The target was a DUF4237 domain-containing protein from Chondromyces, possibly a single domain of it: MIQLVASNTQSEGDWNSDMWGAVSLWPGDKVYCGRPGRGIYFTNAETIRNFATSPQDLWEALQVPSHAQHGYRMELEEYMVLYPVSVPAGRCRNNGDYGGGGGFQYMIKDVDQLLTPTGRVLNLGRGAHLEV

The starting binder was a nanobody of 118 residues: QVQLVESGGGLVQAGGSLRLSCAASGSISSIIYMGWYRQAPGKERELVAAIWTDIPFTYYADSVKGRFTISRDNAKNTVYLQMNSLKPEDTAVYYCAAKLSGSSATYWGQGTQVTVSS

The predicted pose of the binder on its target:
Amino acid sequence: MIQLVASNTQSEGDWNSDMWGAVSLWPGDKVYCGRPGRGIYFTNAETIRNFATSPQDLWEALQVPSHAQHGYRMELEEYMVLYPVSVPAGRCRNNGDYGGGGGFQYMIKDVDQLLTPTGRVLNLGRGAHLEV
Amino acid sequence: QVQLVESGGGLVQAGGSLRLSCAASGSISSIIYMGWYRQAPGKERELVAAIWTDIPFTYYADSVKGRFTISRDNAKNTVYLQMNSLKPEDTAVYYCAAKLSGSSATYWGQGTQVTVSS
């Protein structure tokens, strides 16, 4: 299963976890993950609006390298938060090799307990026509 | 365990109204949220509206805001969806759902058909 951050931990140790703070999520908040292959890393609507002009632009903002066999994920699945929860989150740094960063990431481990899918799937191939 | 029984679906003309009901029974004290989903043929099941037990918060999908109202009668353990100004695109099977504290499982009702004619 391919995860957003699997490759981001290689070059400077675990740099994403070093930059993460605690961020509150509230019932009704929406978060997004790549599809197929749901992991534990999610982004928000602001990141999508700012960076999803192409799949490459979004994933580079989130510091996710292209997978050698699968390329970049082309879809995002929308989830809604069900509980007040504090999770690790923060902006991705520019590390040069994975793009400019600037996207916002959450780490949410208990997905089936804390979130519910809304039924929306966002197609990153839509580029500037993508609605969030 | 929780059981959900829906009612109130039917056929209605565009511009009309329907009220759906979802009665909950069983381990209802653990319910943290109840919601209505809908699914039209060939589409993903979509969250339409939801209401939380312990906070004064409701959710509505953008497509139904201002037209649909979710409410709860705690004495009857029943959640309602008042659907006004109905449009043909609201046609779907509507499912009641509940989530319990500490559980990864979602509980579903049997579904009730809503059909909105032009």
């Amino acid at each position: 299963m391919i995860q957003l951050v699997a490759s981001n931990t290689q070059s400077e140790g675990d740099w994403n976890s070093d930059m993460w703070g605690a961020v509150s999520l509230w019932p009704g908040d929406k978060v997004y993950c790549g599809r197929p292959g749901r992991g534990i890393y999610f982004t928000n609507a602001e990141t999508i609006r700012n960076f999803a002009t192409s799949p490459q632009d979004l994933w580079e903002a989130l510091q996710v390298p292209s997978h050698a066999q699968h390329g970049y994920r082309m879809e995002l699945e929308e989830y809604m938060v069900l509980y007040p929860v504090s999770v690790p989150a923060g902006r991705c740094r520019n590390n040069g090799d994975y793009g400019g960063g600037g996207g916002f990431q959450y780490m949410i481990k208990d997905v089936d307990q804390l979130l519910t899918p809304t039924g929306r799937v966002l197609n990153l191939g839509r580029g500037a026509h993508l609605e969030v | 365990q929780v059981q959900l029984v829906e009612s109130g679906g039917g056929l209605v003309q565009a511009g009309g109204s329907l009220r759906l009901s979802c009665a909950a029974s069983g381990s209802i004290s653990s319910i943290i949220y109840m919601g209505w989903y809908r699914q039209a043929p060939g589409k993903e099941r979509e969250l339409v509206a939801a209401i939380w037990t312990d906070i004064p918060f409701t959710y509505y999908a953008d497509s139904v805001k201002g037209r649909f109202t979710i409410s709860r009668d705690n004495a009857k353990n029943t959640v309602y969806l008042q659907m006004n100004s109905l449009k043909p695109e609201d046609t779907a099977v509507y499912y009641c759902a509940a989530k319990l504290s500490g559980s990864s499982a979602t509980y579903w009702g049997q579904g009730t058909q809503v059909t909105v004619s032009s």

The site on the target combined an apolar patch, formed by Met80 on a strand and the loop residues Pro27, Leu82, Tyr83 and Pro84, with a more polar stretch running from the helical Asp112 and Gln113 to Thr118. All structures and outcomes described here came from computation, and none was measured in an experiment. Residues are numbered sequentially along each chain, without an antibody numbering scheme.

In the starting model, the nanobody's CDR1 residues Ile32 and Tyr33 rested on target Tyr83 and Leu82, respectively. CDR2 covered target Pro27, Gly28, Met80 and Leu82, while CDR3 reached Leu82, Tyr83 and Asp112. Framework residues Tyr37 and Leu47 hydrogen-bonded to target Thr116 and Thr118. Each candidate was built from, and compared with, the best design so far, called the template.

The first candidate carried G102Q in CDR3, and its predicted affinity was essentially unchanged. Gly102 had made a backbone hydrogen bond to target Tyr83, whereas glutamine only grazed Tyr83 and Gln113. That bond apparently mattered little, or its loss was offset. The starting design remained the template.

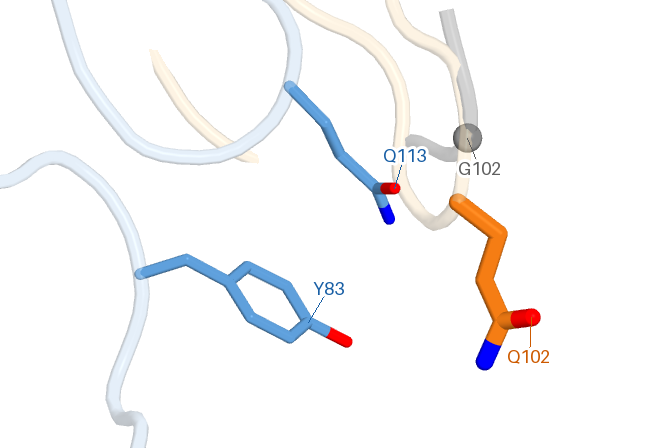
The G102Q change beside target Tyr83 and Gln113, with the old side chain in gray, the new one in orange and target residues in blue. In every panel, a dashed line is a polar contact in that particular model; only those that persist from model to model count as bonds in the text.

Combining I32W in CDR1 with W52Y in CDR2 gave a poorer predicted binder. Ile32 had lain against target Tyr83, and Trp52 had spanned Pro27, Met80 and Leu82 while hydrogen-bonding to the Leu82 backbone. Tyrosine is aromatic too, but is smaller and places its hydrogen-bond donor differently. The candidate could not be positioned reliably on the target, so its new contacts were unknown and neither change could be singled out. Both were dropped.

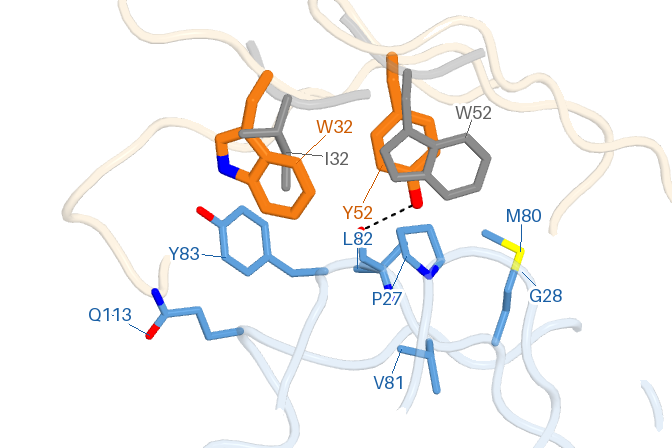
W52Y and I32W, shown with target Pro27, Met80, Leu82 and Tyr83.

When W52Y was paired instead with S101R in CDR3, predicted affinity was lower. Ser101 had only brushed target Tyr83, and arginine put a long, charged side chain in its place. No dependable binding arrangement emerged, and the pair was discarded. Tyr52 was common to this candidate and the previous one, which cast suspicion on it, although it was never tested alone.

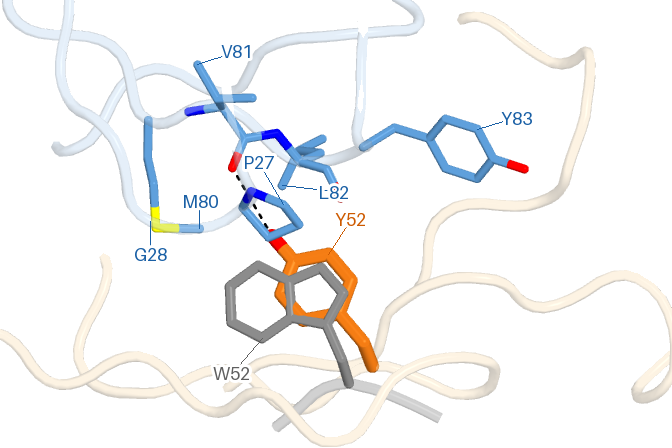
W52Y near target Pro27, Met80 and Leu82.

The CDR3 changes K99Y and S104A together lowered predicted affinity. Lys99 had lain against target Leu82 and hydrogen-bonded to the backbone of Asp112, a residue that the binder's Ser104 also contacted. Lysine offers both a flexible hydrocarbon stem and a terminal donor, a combination that a rigid ring may have been unable to copy. With two changes and an uncertain placement, this remained an inference. The template was retained.

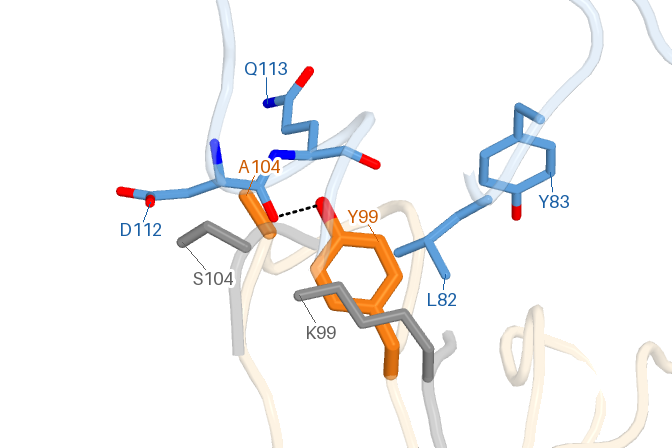
K99Y and S104A with target Leu82, Tyr83, Asp112 and Gln113.

A candidate with I55P in CDR2 and S104R in CDR3 was a poorer predicted binder. Ile55 had contacted target Pro27, and Ser104 target Asp112. Arginine might in principle pair with that aspartate, while proline restricts the backbone and might have distorted CDR2. The model settled on no trustworthy complex in which to check either idea, and neither change was kept.

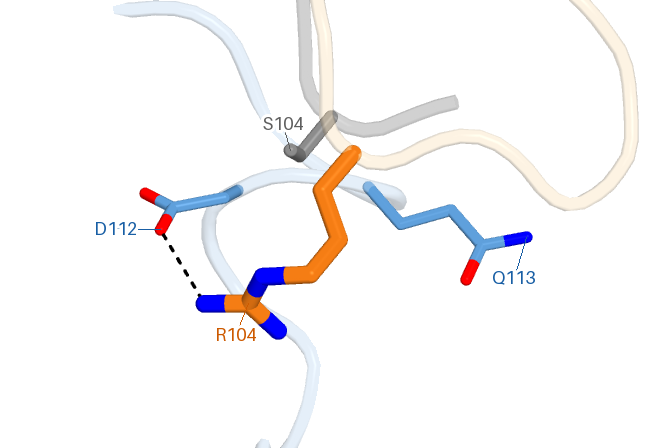
S104R beside target Asp112 and Gln113.

With Y33F in CDR1 and S103G in CDR3, predicted affinity was much higher. Phe33 lay against target Leu82, as tyrosine had. Ser103 had skimmed target Gln113, and glycine skimmed both Gln113 and Tyr83. Such small differences in contact did not explain so large a gain. Removing a hydroxyl may have suited the apolar surroundings of target Leu82, and glycine may have let CDR3 settle more easily, but the effects were not separated. This candidate became the template.

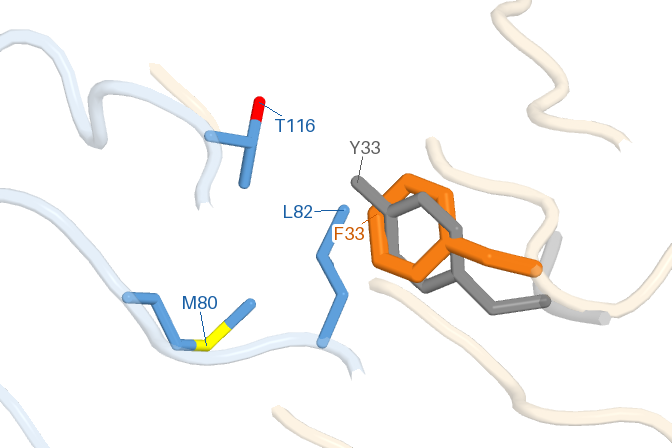
Y33F with target Met80, Leu82 and Thr116.

Next, I32W was combined with W52T, producing a better predicted binder. Trp32 lay against target Leu82 and Gln113, where isoleucine had contacted Tyr83. Thr52 gave up the broad coverage and hydrogen bond of tryptophan and kept only a glancing contact with target Leu82. Elsewhere, Phe33 gained contact with target Thr116, Tyr37 hydrogen-bonded to the backbone of target Pro117, and Ile55 moved from target Pro27 to Tyr83. The binder's Leu47 and Ser104 ceased to pack against target Met80 and Asp112, respectively.

The interface had thus shifted, perhaps because a small residue at position 52 made room for a large one at 32. The earlier pairing of Trp32 with the bulkier Tyr52 fitted that reading, though it had used a different template. Both changes were carried forward.

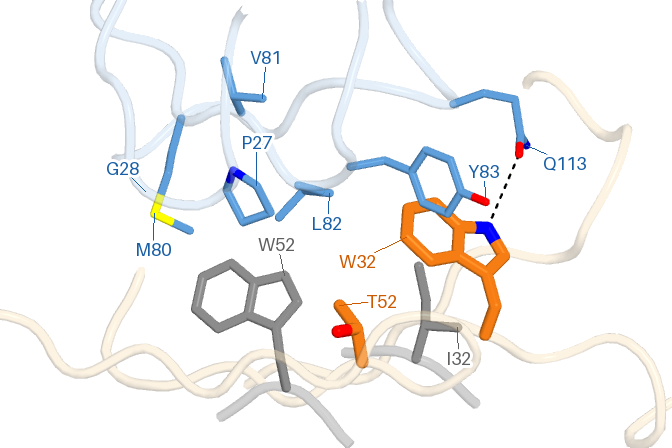
W52T and I32W among target Pro27, Met80, Leu82, Tyr83 and Gln113.

Introducing I55M and G102N made predicted affinity much lower. Ile55 had contacted both Tyr83 and Pro84 of the target, but methionine held only Pro84. Asn102, like glycine, was marginally in touch with target Gln113, and the binder's Ser101 gained a backbone hydrogen bond to that residue. Lost packing on target Tyr83 was a plausible cause, since methionine is more flexible than isoleucine, but a cost from Asn102 could not be excluded. The template stood.

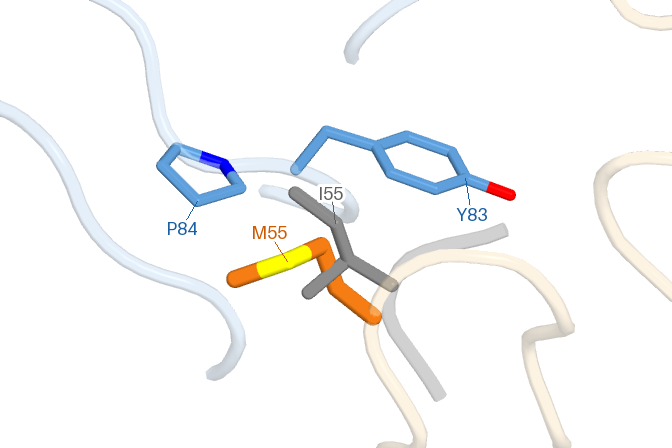
I55M beside target Tyr83 and Pro84.

The single change S101A left predicted affinity about where it was. Serine and alanine both made only faint contact with target Gln113, suggesting that the hydroxyl contributed little. The change was not adopted.

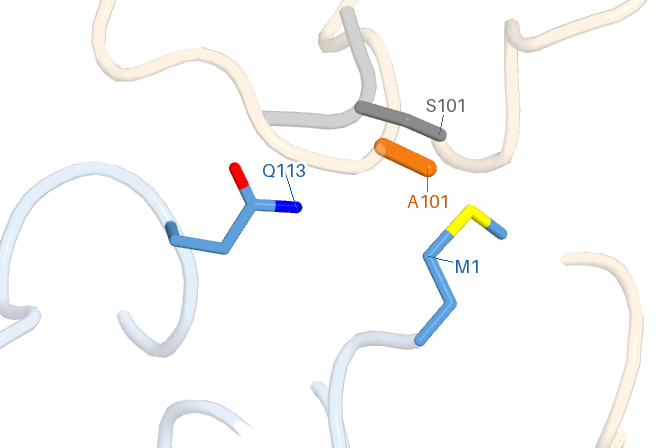
S101A with target Met1 and Gln113.

F33H together with K99H yielded a far poorer predicted binder. Phe33 and Lys99 had both packed against target Leu82 and Thr116, and the lysine had hydrogen-bonded to the backbones of target Asp112 and Leu115. Histidine is more polar than phenylalanine and shorter than lysine, so either substitution could have weakened this cluster. No reliable complex was obtained, and both were rejected.

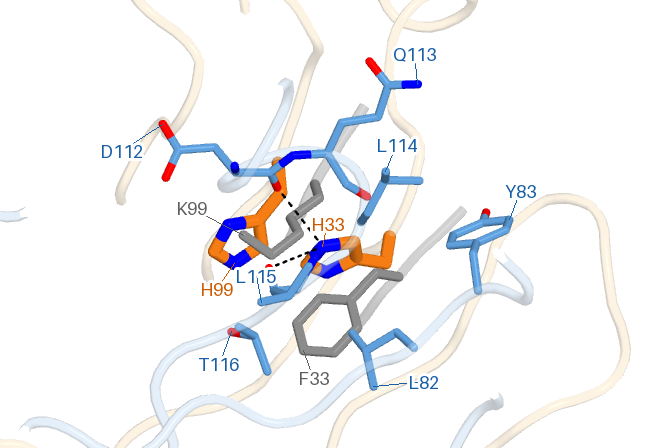
F33H and K99H with target Leu82, Asp112, Leu115 and Thr116.

On its own, F57I in CDR2 caused a large fall in predicted affinity. Phe57 had covered target Pro27, Gly28 and Met80, whereas the variant could not be placed with confidence. A flat ring can lie closely over proline and over the backbone exposed at glycine, which branched isoleucine probably could not do. Phenylalanine stayed.

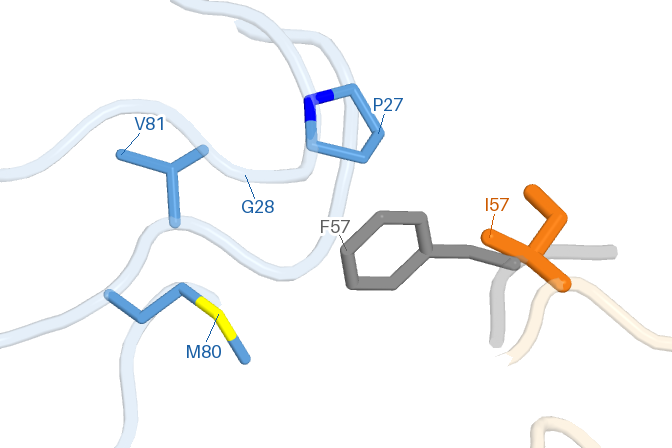
F57I laid onto the template's pose, with target Pro27, Gly28 and Met80.

The CDR2 pair F57E and Y59D gave a much poorer predicted binder. Both aromatic residues had rested on target Met80, with Phe57 extending over Pro27 and Gly28. Although target Lys30 was nearby, placing carboxylates against this apolar surface would probably cost them their hydration with little return. The candidate's placement was unresolved, and it was set aside.

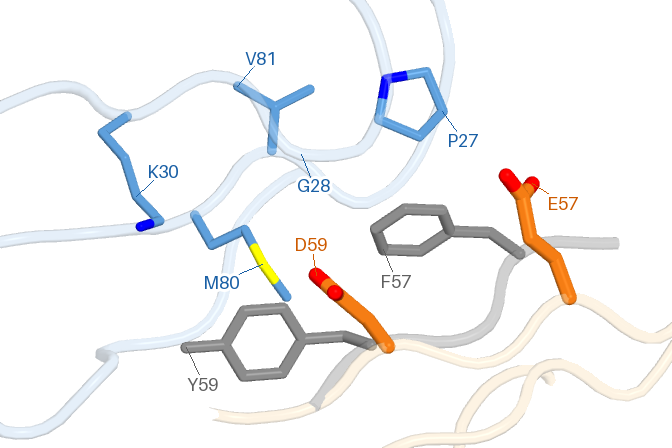
F57E and Y59D laid onto the template's pose, with target Pro27, Gly28, Lys30 and Met80.

Predicted affinity was higher with D54V, also in CDR2. Aspartate had scarcely reached target Tyr83, while valine packed against it. Because this change was made alone, the gain could be assigned to it, most likely because a compact apolar group suited the tyrosine ring better than a carboxylate did. The candidate became the template.

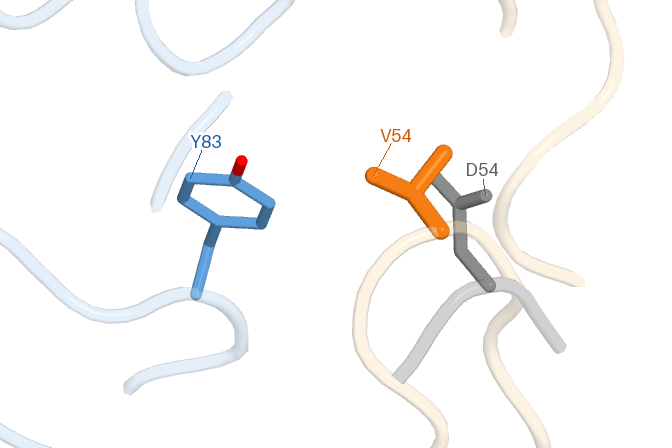
D54V beside target Tyr83.

F57L made the design a poorer predicted binder. Leucine preserved the contacts with target Pro27 and Met80 but lost the one with Gly28. Taken with the isoleucine result, this suggested that hydrophobicity alone was insufficient and that the breadth and flatness of the ring mattered. Phe57 was retained.

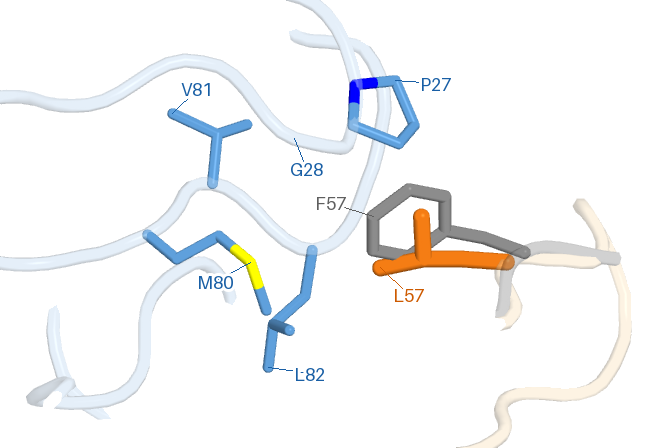
F57L with target Pro27, Gly28 and Met80.

Making S101A and G102Q together had no appreciable effect on predicted affinity. Ser101 had no consistent target contact in this template, and Ala101 and Gln102 merely brushed target Gln113, as Gly102 had. This part of CDR3 appeared to lie at the fringe of the interface, and neither change was kept.

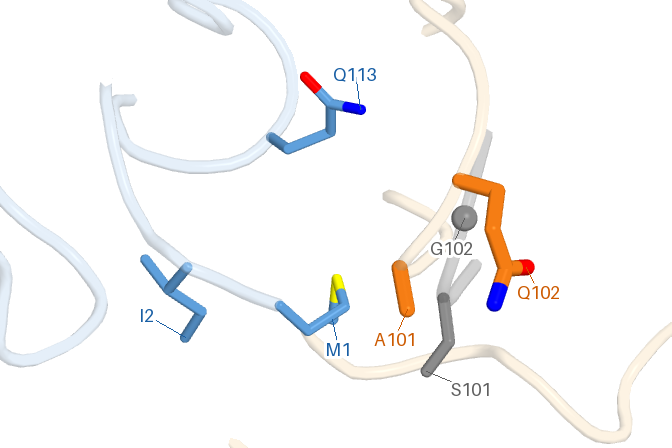
S101A and G102Q near target Met1, Ile2 and Gln113.

Applied alone to the same template, S101A gave a comparable predicted binder. Alanine came lightly against target Ile2 and Gln113, where serine had made no lasting contact, but these touches were evidently too slight to matter. Serine remained.

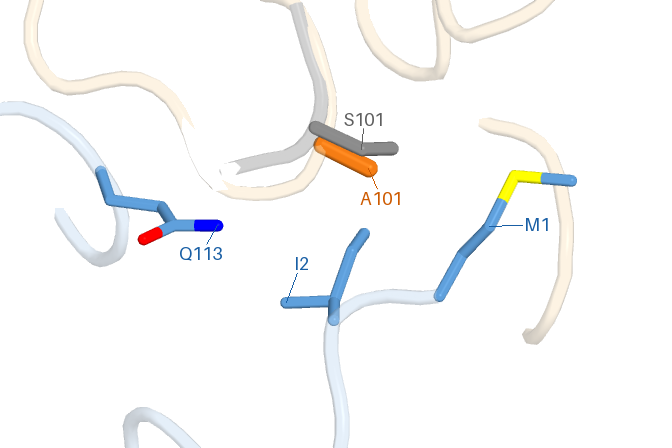
S101A with target Met1, Ile2 and Gln113.

With S104H, predicted affinity stayed about the same. Serine had grazed target Asp112 and Gln113, and histidine grazed only Asp112. The larger side chain seemed to be accommodated without finding a useful partner, so the template was left as it was.

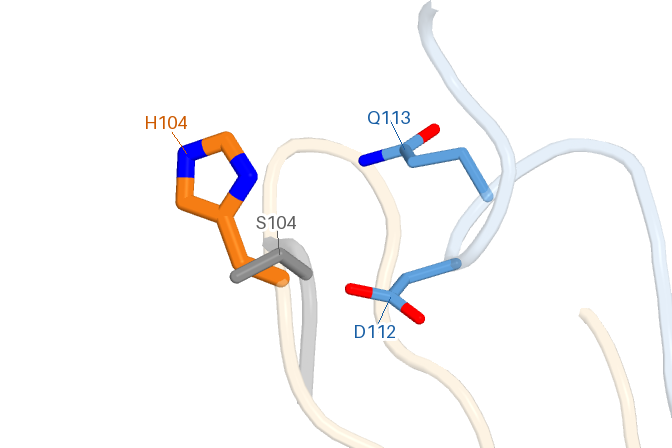
S104H beside target Asp112 and Gln113.

The best design overall was therefore the D54V candidate, which also carried I32W, Y33F, W52T and S103G. It was a far better predicted binder than the starting nanobody, and its interface was modelled with confidence.

Its sequence was: QVQLVESGGGLVQAGGSLRLSCAASGSISSIWFMGWYRQAPGKERELVAAITTVIPFTYYADSVKGRFTISRDNAKNTVYLQMNSLKPEDTAVYYCAAKLSGGSATYWGQGTQVTVSS

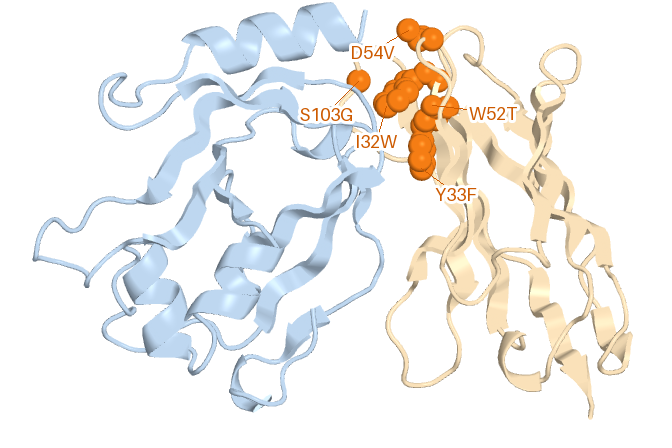
The final complex, with the target in pale blue, the binder in pale orange and the side chains that differ from the start as orange spheres.

Overall, the predictions favored close, shape-matched coverage of the target's apolar patch. In the best design, the aromatic Trp32 and Phe33 covered target Leu82, with Trp32 also reaching Tyr83 and accompanied by a small threonine at binder position 52. Compact, branched Val54 and Ile55 met target Tyr83, and Ile55 extended to Pro84. Phe57 lay across target Pro27, Gly28 and Met80, with Tyr59 alongside on Met80.

Hydrogen bonds complemented this packing. Lys99 reached the backbones of target Asp112 and Leu115, and the backbone of Gly103 bonded to target Gln113. From the framework, Tyr37 bonded to target Thr116 and Pro117, Leu47 paired through its backbone with target Thr118, and Glu44 formed a salt bridge with target Arg35, although these framework positions were never varied.

The predictions argued most directly against an aliphatic residue at binder position 57 and against aspartate at 54. They also disfavored candidates with acids at 57 and 59, tyrosine at 52, histidine at 33, or replacements for Ile55 or Lys99, though all of these were tested only in pairs. Positions 101, 102 and 104 tolerated some substitutions but offered no predicted gain.